The target is small ribosomal subunit protein uS17 from Syntrophobacter fumaroxidans. The site is a face of its β-strands and the neighbouring loops, where hydrophobic side chains lie among charged ones.

Target sequence: MEEQKSGRKTRVGRVLSNKMDKTVVVVVERLIHHPQYHKFIRRQNKFKAHDAQNACRVGDRVIIEESRPISKDKRWVVVQVLDKAVI

The starting binder is an antibody Fv: VH: EVQLVQSGAEVKKPGSSVKVSCKASGYTSKYYAMHWVRQAPGQGLEWIGEIIAVIDETNYNQKFKDRATLTVDKSTSTAYMELSSLRSEDTAVYYCARNSYNLRTKTLFAIWGQGTLVTVSS VL: DIQMTQSPSSVSASVGDRVTITCKASQGIGYYLAWYQQKPGKSPKLLIYATGNLMSGVPSRFSDSGSGTDFTLTISSLQPEDFATYFCQQSMGNTFTFGGGTKVEIK

Folding the sequences together gives this model.
Amino acid sequence: MEEQKSGRKTRVGRVLSNKMDKTVVVVVERLIHHPQYHKFIRRQNKFKAHDAQNACRVGDRVIIEESRPISKDKRWVVVQVLDKAVI
Amino acid sequence: EVQLVQSGAEVKKPGSSVKVSCKASGYTSKYYAMHWVRQAPGQGLEWIGEIIAVIDETNYNQKFKDRATLTVDKSTSTAYMELSSLRSEDTAVYYCARNSYNLRTKTLFAIWGQGTLVTVSS
Amino acid sequence: DIQMTQSPSSVSASVGDRVTITCKASQGIGYYLAWYQQKPGKSPKLLIYATGNLMSGVPSRFSDSGSGTDFTLTISSLQPEDFATYFCQQSMGNTFTFGGGTKVEIK
């Protein structure tokens, strides 16, 4: 096993959807340098992340961390909610 | 129980830089955002910026974007705020603050450092 | 940036009084508002987060309400330890702004 443990990938994004049980969709926005125009452009990626406690709400800013696949399309876990709208 | 301990007071000349440290003591999680906030004498609170420690991602108040630099040394659990090109109006108490590590208490500024007085005078 | 306008700037009150402090956002912030107490020479202390959520150890005489742009902190019966400056703070988005503060002074 050449790859013992490497740093797991970590992303910060906002919860877009929490309609599935124990699963949220998190949107992560990145600024990508455009080499030809020497400008930054915004890109968005969506990630399915495990929310074991159903603690996330739409709009929450969260930290997600890469994990072993929990399902075919779910390879991320919510590890912290940074901001939360509650009630 | 987490405490944030900041470096001591500093006296600086205009045009110089200051680097304030903020070290977590006690149990802590790597999953946090450290915020920096200042308060000029007799005035309100002003947010400088944040650093999300685990990914080193920073967000700055536009007012400070050109002069402030936020960093984290993960090996020592210490956050730093550097402010360059100091002016007399930068005289303030500088605070670090972070979210609670409790997943159910999702608060931004639950834990505050004691503050660091930075005085800028000729 | 989202501007937070806090009023009044100060209030003079007696022990037992009901004190109301208001905070207005320049645009809608949902429920992403927190209240802090600060005593002279001390760091701010978080009282209420995300509207309606009292921190552990905060007395029940403290409450808040509001959504969108208009928010209120209420101290139902002022106690001697409540004389302090109070700040609101929005936590929507990647920028965080504070109100100008309300100093609650003994009459």

Residues are numbered sequentially along each chain. At the start, heavy-chain I52, V54 and I55 cover target T10, V12 and I63. Heavy-chain Y31 hydrogen-bonds to target E65, and heavy-chain E50 forms a salt bridge with target R61. Each trial makes one or more swaps in the template, the best design so far. All structures and effects on binding here are computed, not measured.

## Trial 1

What is the expected affinity change for light-chain Y31->W?

Result: None to speak of. This CDR-L1 tyrosine has no steady target contact to lose, and the larger tryptophan cannot be placed reliably. The template stays.

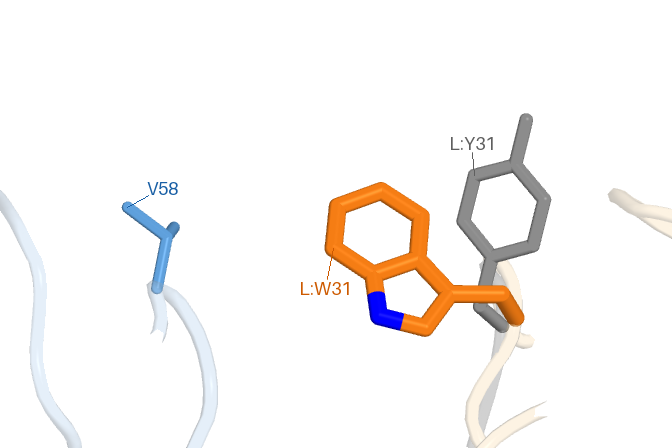
Light-chain Y31->W near target V58, with the old side chain gray, the new one orange and the target blue. Dashes in these pictures mark polar contacts in a single prediction; only those that persist from model to model count as bonds in the text.

## Trial 2

Does light-chain G93->E raise, lower or preserve predicted binding?

Result: It preserves it. The CDR-L3 glycine has no lasting contact, and glutamate only grazes target D83. Heavy-chain K30 gains hydrogen bonds near the target's N-terminus, but packing is lost elsewhere. The swap is dropped.

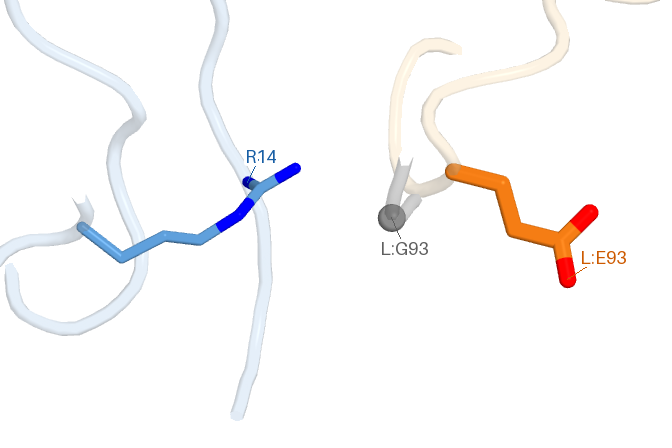
Light-chain G93->E with target R14.

## Trial 3

Is the target predicted to be bound less tightly after light-chain A50->I and N94->Q?

Result: No, about equally tightly. The original residues, in CDR-L2 and CDR-L3, only brush target K84 and R14 respectively. Where their larger replacements sit is uncertain, and neither is kept.

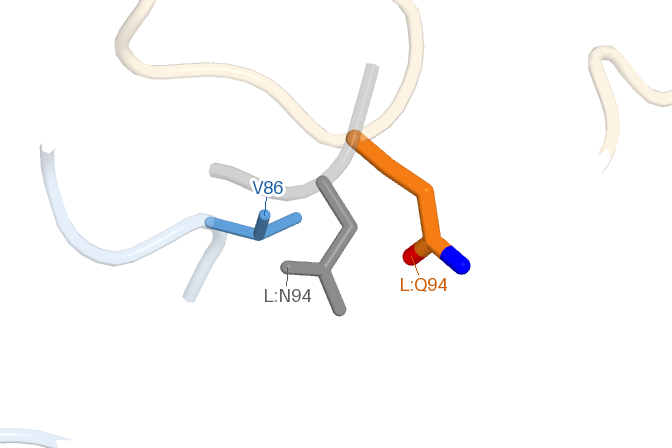
Light-chain N94->Q with target V86.

## Trial 4

What affinity change is expected from heavy-chain K106->H with light-chain N94->G?

Result: An increase. In CDR-H3, lysine hydrogen-bonds to the backbone of target A55 and rests against V81, whereas histidine lies against target K84. Glycine gives up a faint contact with target R14, and light-chain M92 now meets target V86. Neither swap can be credited alone, and both enter the template.

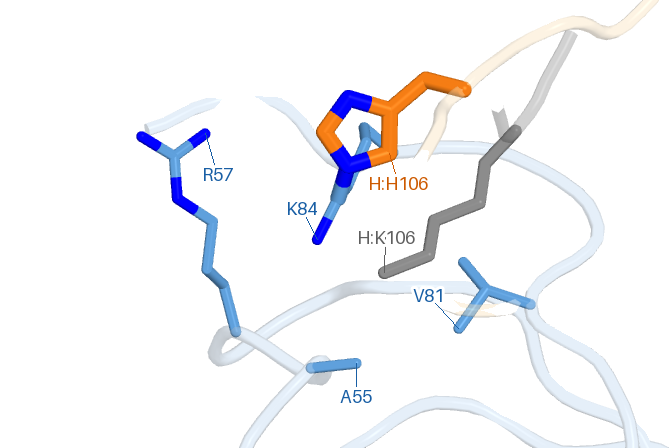
Heavy-chain K106->H with target A55, R57, V81 and K84.

## Trial 5

Do heavy-chain Y32->V and L103->V with light-chain Y31->T raise, lower or preserve modelled binding?

Result: They lower it greatly. In the template, heavy-chain Y32 skims target I63 and L82, heavy-chain L103 leans on target Q80, and light-chain Y31 lies against target R57. Every replacement is smaller, so lost packing is plausible, but the new pose is too uncertain to tell. The template stays.

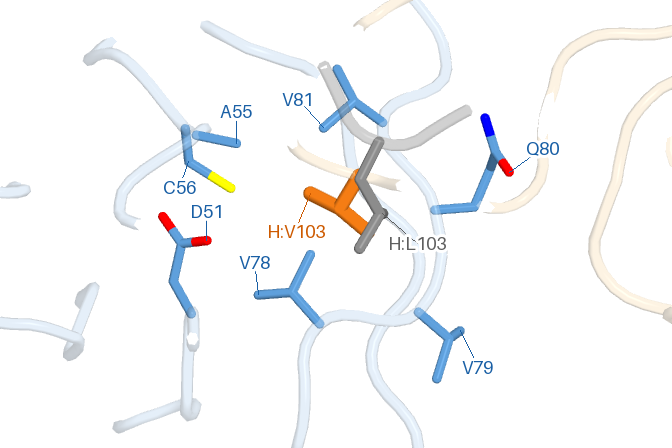
Heavy-chain L103->V among target residues including V78, V79, Q80 and V81.

## Trial 6

Should we expect the target to be bound less tightly after heavy-chain R104->P?

Result: Yes, the prediction is weaker binding. The arginine has no steady partner on the target and the variant has no dependable pose, so contacts do not explain this. Proline restricts the backbone and may distort CDR-H3. It is discarded.

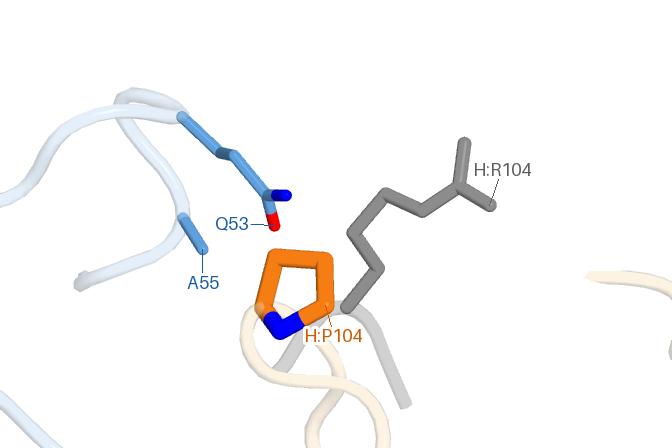
Heavy-chain R104->P with target Q53 and A55.

## Trial 7

What is the expected affinity change for heavy-chain I55->L with R104->P?

Result: A decrease. The CDR-H2 isoleucine covers target T10 and V12, while the new residues cannot be located with confidence. Proline alone is already unfavorable, so this says little about leucine. Neither swap is kept.

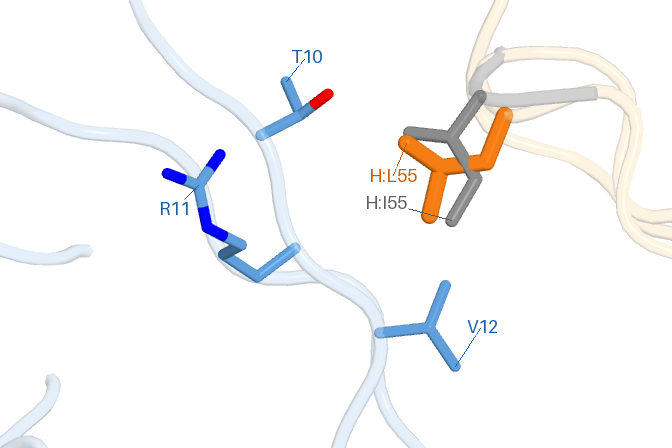
Heavy-chain I55->L with target T10, R11 and V12.

## Trial 8

Do heavy-chain I55->L, S100->E and H106->K raise, lower or preserve predicted binding?

Result: They raise it greatly. Leucine keeps isoleucine's contacts with target T10 and V12, and the CDR-H3 glutamate, like serine, only grazes target Q80. Position 106 leaves target K84, and the restored lysine lies along target Q53 and A55, hydrogen-bonding to the Q53 backbone.

The pose shifts as well. Heavy-chain Y31 and Y101 gain backbone hydrogen bonds to target Q80, and Y101 meets target V81, while heavy-chain L108 and light-chain M92 lose target D83 and V86. The new seating may explain the gain, though no single swap is isolated. All three enter the template.

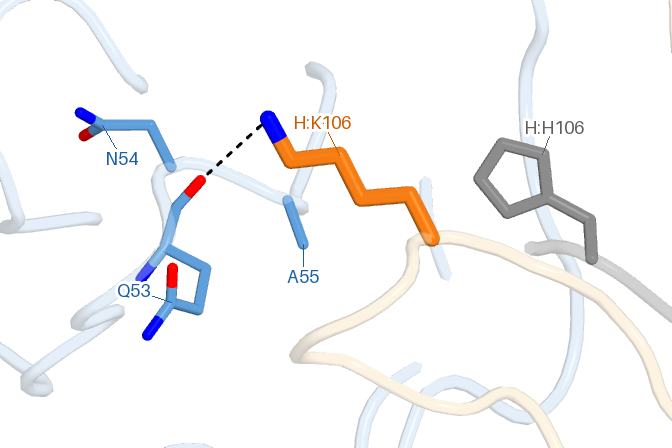
Heavy-chain H106->K with target Q53, N54 and A55.

## Trial 9

Is the target predicted to be held less tightly after light-chain N53->Y and G93->W?

Result: No, about as tightly. In CDR-L2, tyrosine reaches target I87 where asparagine only brushes V86. Tryptophan, despite its size, loses glycine's slight contact with target R14 and finds no steady replacement. The template is unchanged.

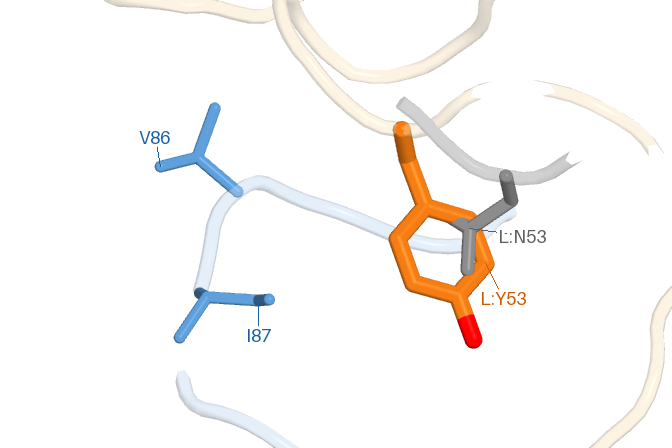
Light-chain N53->Y with target V86 and I87.

## Trial 10

What affinity change is expected from light-chain Y49->E?

Result: A large decrease. This framework tyrosine lies against target K84. Glutamate might seem a natural partner for lysine, yet it makes no stable target contact. The pose shifts, and heavy-chain Y31 and Y101 lose their backbone hydrogen bonds to target Q80. The ring probably supports the lysine's long hydrocarbon stem in a way a carboxylate cannot. Tyrosine stays.

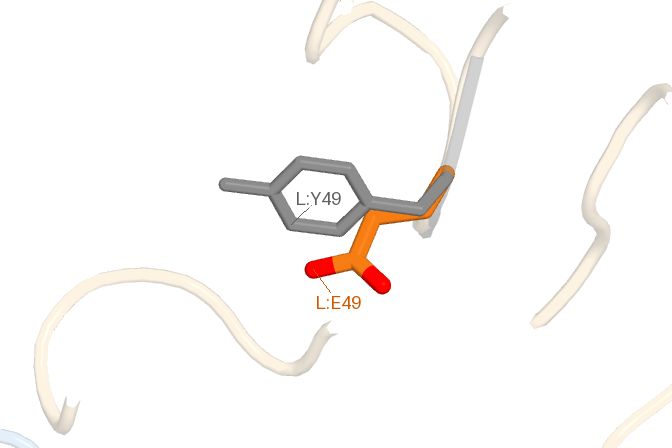
Light-chain Y49->E, with the old binder overlaid on the new pose.

## Trial 11

Do heavy-chain L55->I and Y101->F raise, lower or preserve computed binding?

Result: They preserve it. Isoleucine still covers target T10 and V12 and also meets the target's N-terminus. Phenylalanine keeps the contacts with target V81 and K84 and the backbone hydrogen bond to Q80, suggesting that the tyrosine hydroxyl is dispensable. Neither swap is adopted.

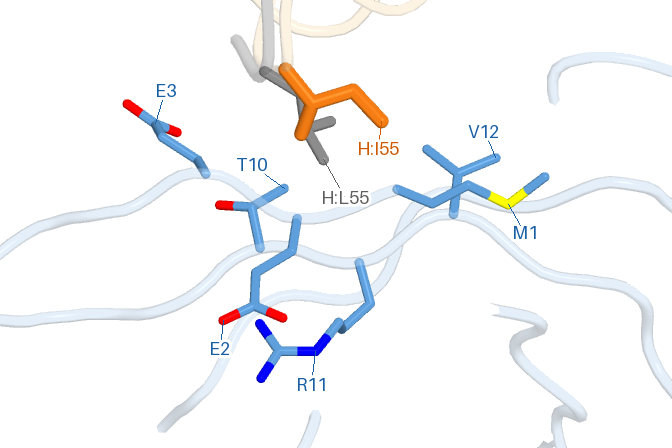
Heavy-chain L55->I with target M1 to E3 and T10 to V12.

## Trial 12

Is looser binding predicted after heavy-chain Y101->F with light-chain M92->D and F96->Y?

Result: No, it is about the same. Phenylalanine again keeps tyrosine's contacts, and light-chain position 92 has no steady partner either way. At position 96 in CDR-L3, a faint touch on target D83 becomes hydrogen bonds to R61 and D83, plus contact with I87. Losses elsewhere, including heavy-chain V54 against target I63, may offset this. The template stays.

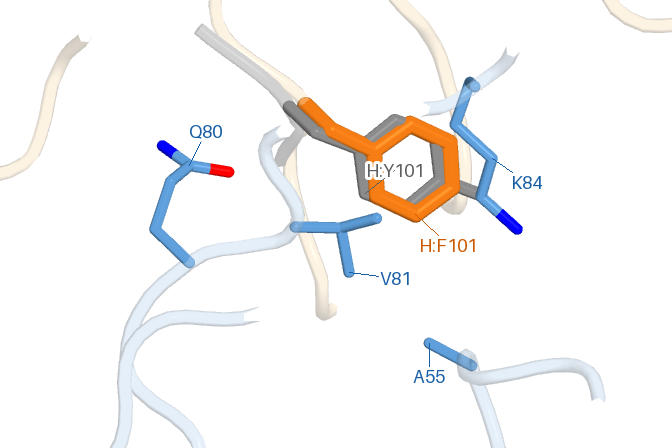
Heavy-chain Y101->F with target A55, Q80, V81 and K84.

## Trial 13

What is the expected affinity change for light-chain N53->I?

Result: None to speak of. Isoleucine settles against target V86, which asparagine hardly reaches. The hydrophobic pairing is sensible, but as with tyrosine here, extra contact with the target's tail seems to add little. The swap is dropped.

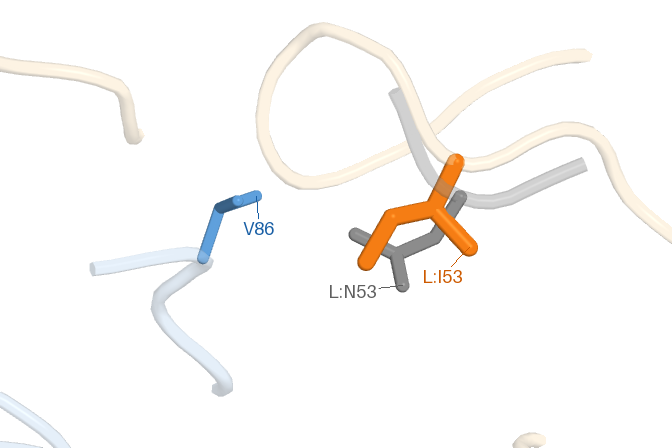
Light-chain N53->I with target V86.

## Trial 14

Does heavy-chain L55->N raise, lower or preserve predicted binding?

Result: It preserves it. Polar asparagine only skims target T10 and V12, where leucine sits closely, and light-chain Y32 gains a hydrogen bond to target R14. Either close packing at position 55 matters little or other contacts compensate. Leucine stays.

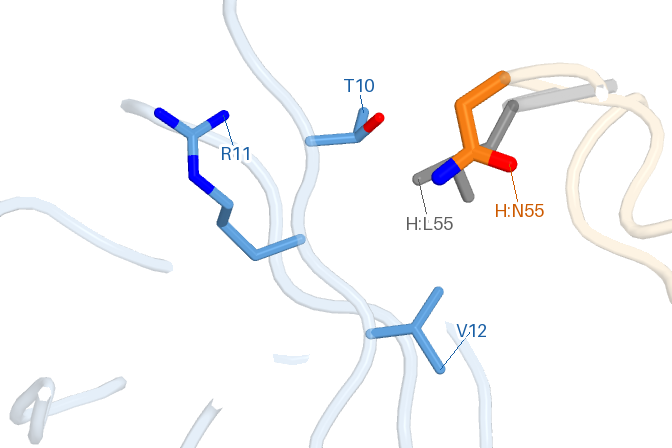
Heavy-chain L55->N with target T10, R11 and V12.

## Trial 15

Is the target predicted to be bound less tightly after heavy-chain S29->F and R104->P with light-chain F96->Y?

Result: Yes, far less tightly. The CDR-H1 serine has no regular contact, while the arginine and phenylalanine just reach target Q53 and D83 respectively. No trustworthy pose emerges for the variant. Proline is a suspect, given trial 6, but the other swaps may contribute. None is kept.

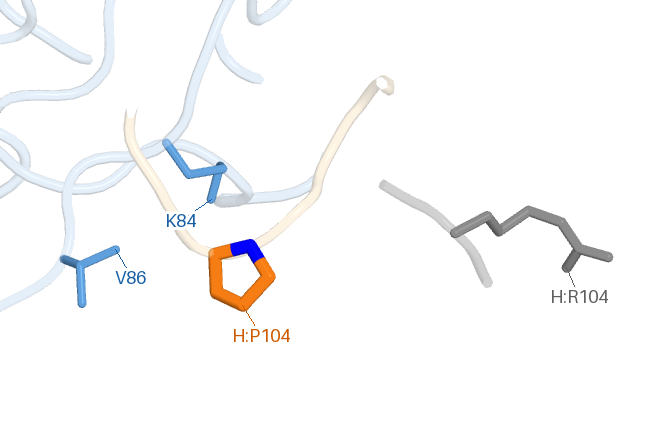
Heavy-chain R104->P with target K84 and V86.

## Trial 16

What affinity change is expected from heavy-chain K106->H with light-chain F96->N?

Result: Essentially none. Histidine reproduces lysine's contacts with target Q53 and A55, including the hydrogen bond to the Q53 backbone, so either donor appears to serve in this pose. Asparagine loses only a marginal contact with target D83. The template stays.

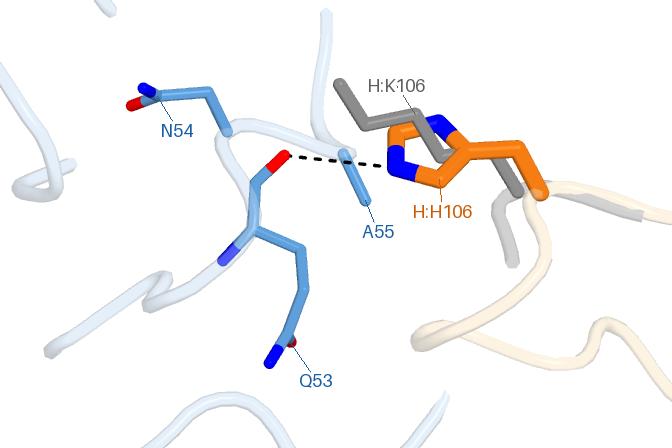
Heavy-chain K106->H with target Q53, N54 and A55.

## Trial 17

Does light-chain I29->G raise, lower or preserve modelled binding?

Result: It raises it. Neither residue has a steady target contact, but the neighbours in CDR-L1 rearrange. Light-chain Y31 gains contacts with target R14 and G59 and a backbone-to-backbone hydrogen bond with A85, while light-chain Y32 lets go of target G59 and A85. Glycine's flexibility may let the loop settle differently. The swap is kept.

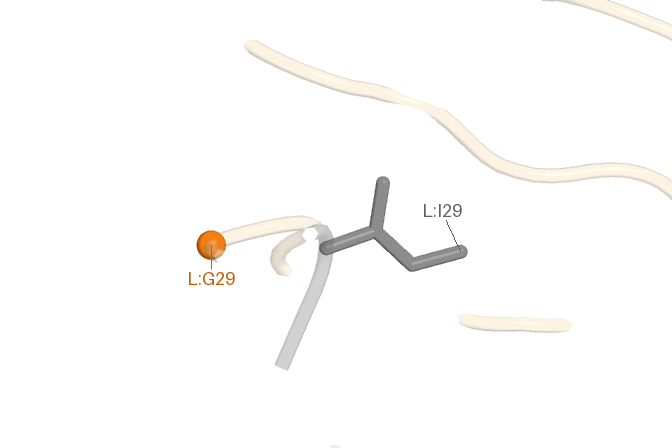
Light-chain I29->G, with the old binder overlaid on the new pose.

## What the target asks of a binder

The best design comes from trial 17: VH: EVQLVQSGAEVKKPGSSVKVSCKASGYTSKYYAMHWVRQAPGQGLEWIGEIIAVLDETNYNQKFKDRATLTVDKSTSTAYMELSSLRSEDTAVYYCARNEYNLRTKTLFAIWGQGTLVTVSS VL: DIQMTQSPSSVSASVGDRVTITCKASQGGGYYLAWYQQKPGKSPKLLIYATGNLMSGVPSRFSDSGSGTDFTLTISSLQPEDFATYFCQQSMGGTFTFGGGTKVEIK

It carries heavy-chain I55->L and S100->E and light-chain I29->G and N94->G. It is predicted to bind far better than the starting design, with moderate confidence in the modelled interface.

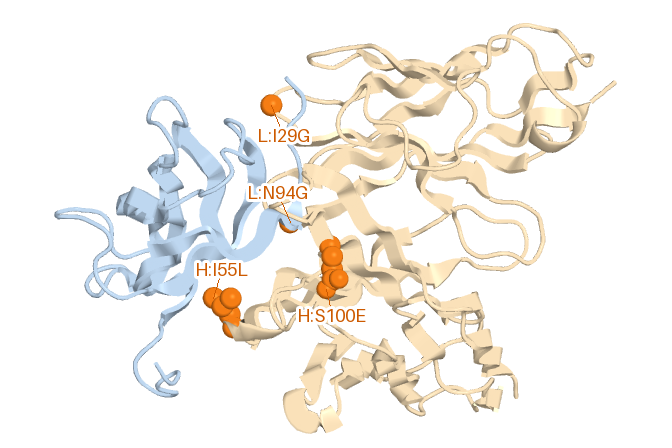
The final complex, with the target pale blue, the binder pale orange and the side chains that differ from the start as orange spheres.

The predictions favor aromatic and aliphatic side chains across the target's strands, supported by polar anchors. Heavy-chain Y31 covers target I63, V79 and Q80 and hydrogen-bonds to E65. Heavy-chain I52 and V54 cover target T10, V12, I63 and L82, and acidic heavy-chain E50 pairs with target R61. These binder positions are never swapped, so their importance is inferred from contacts alone.

Among tested positions, the predictions favor keeping rings beside target K84, with tyrosine at light-chain 49 and either tyrosine or phenylalanine at heavy-chain 101. They accept lysine or histidine at heavy-chain 106 as a donor to the target Q53 backbone, and leucine, isoleucine or asparagine at heavy-chain 55. They prefer glycine to isoleucine at light-chain 29, and show little reward for extra bulk at light-chain 53 or 93. They argue against proline at heavy-chain 104, glutamate at light-chain 49, and shrinking heavy-chain Y32, heavy-chain L103 and light-chain Y31 together.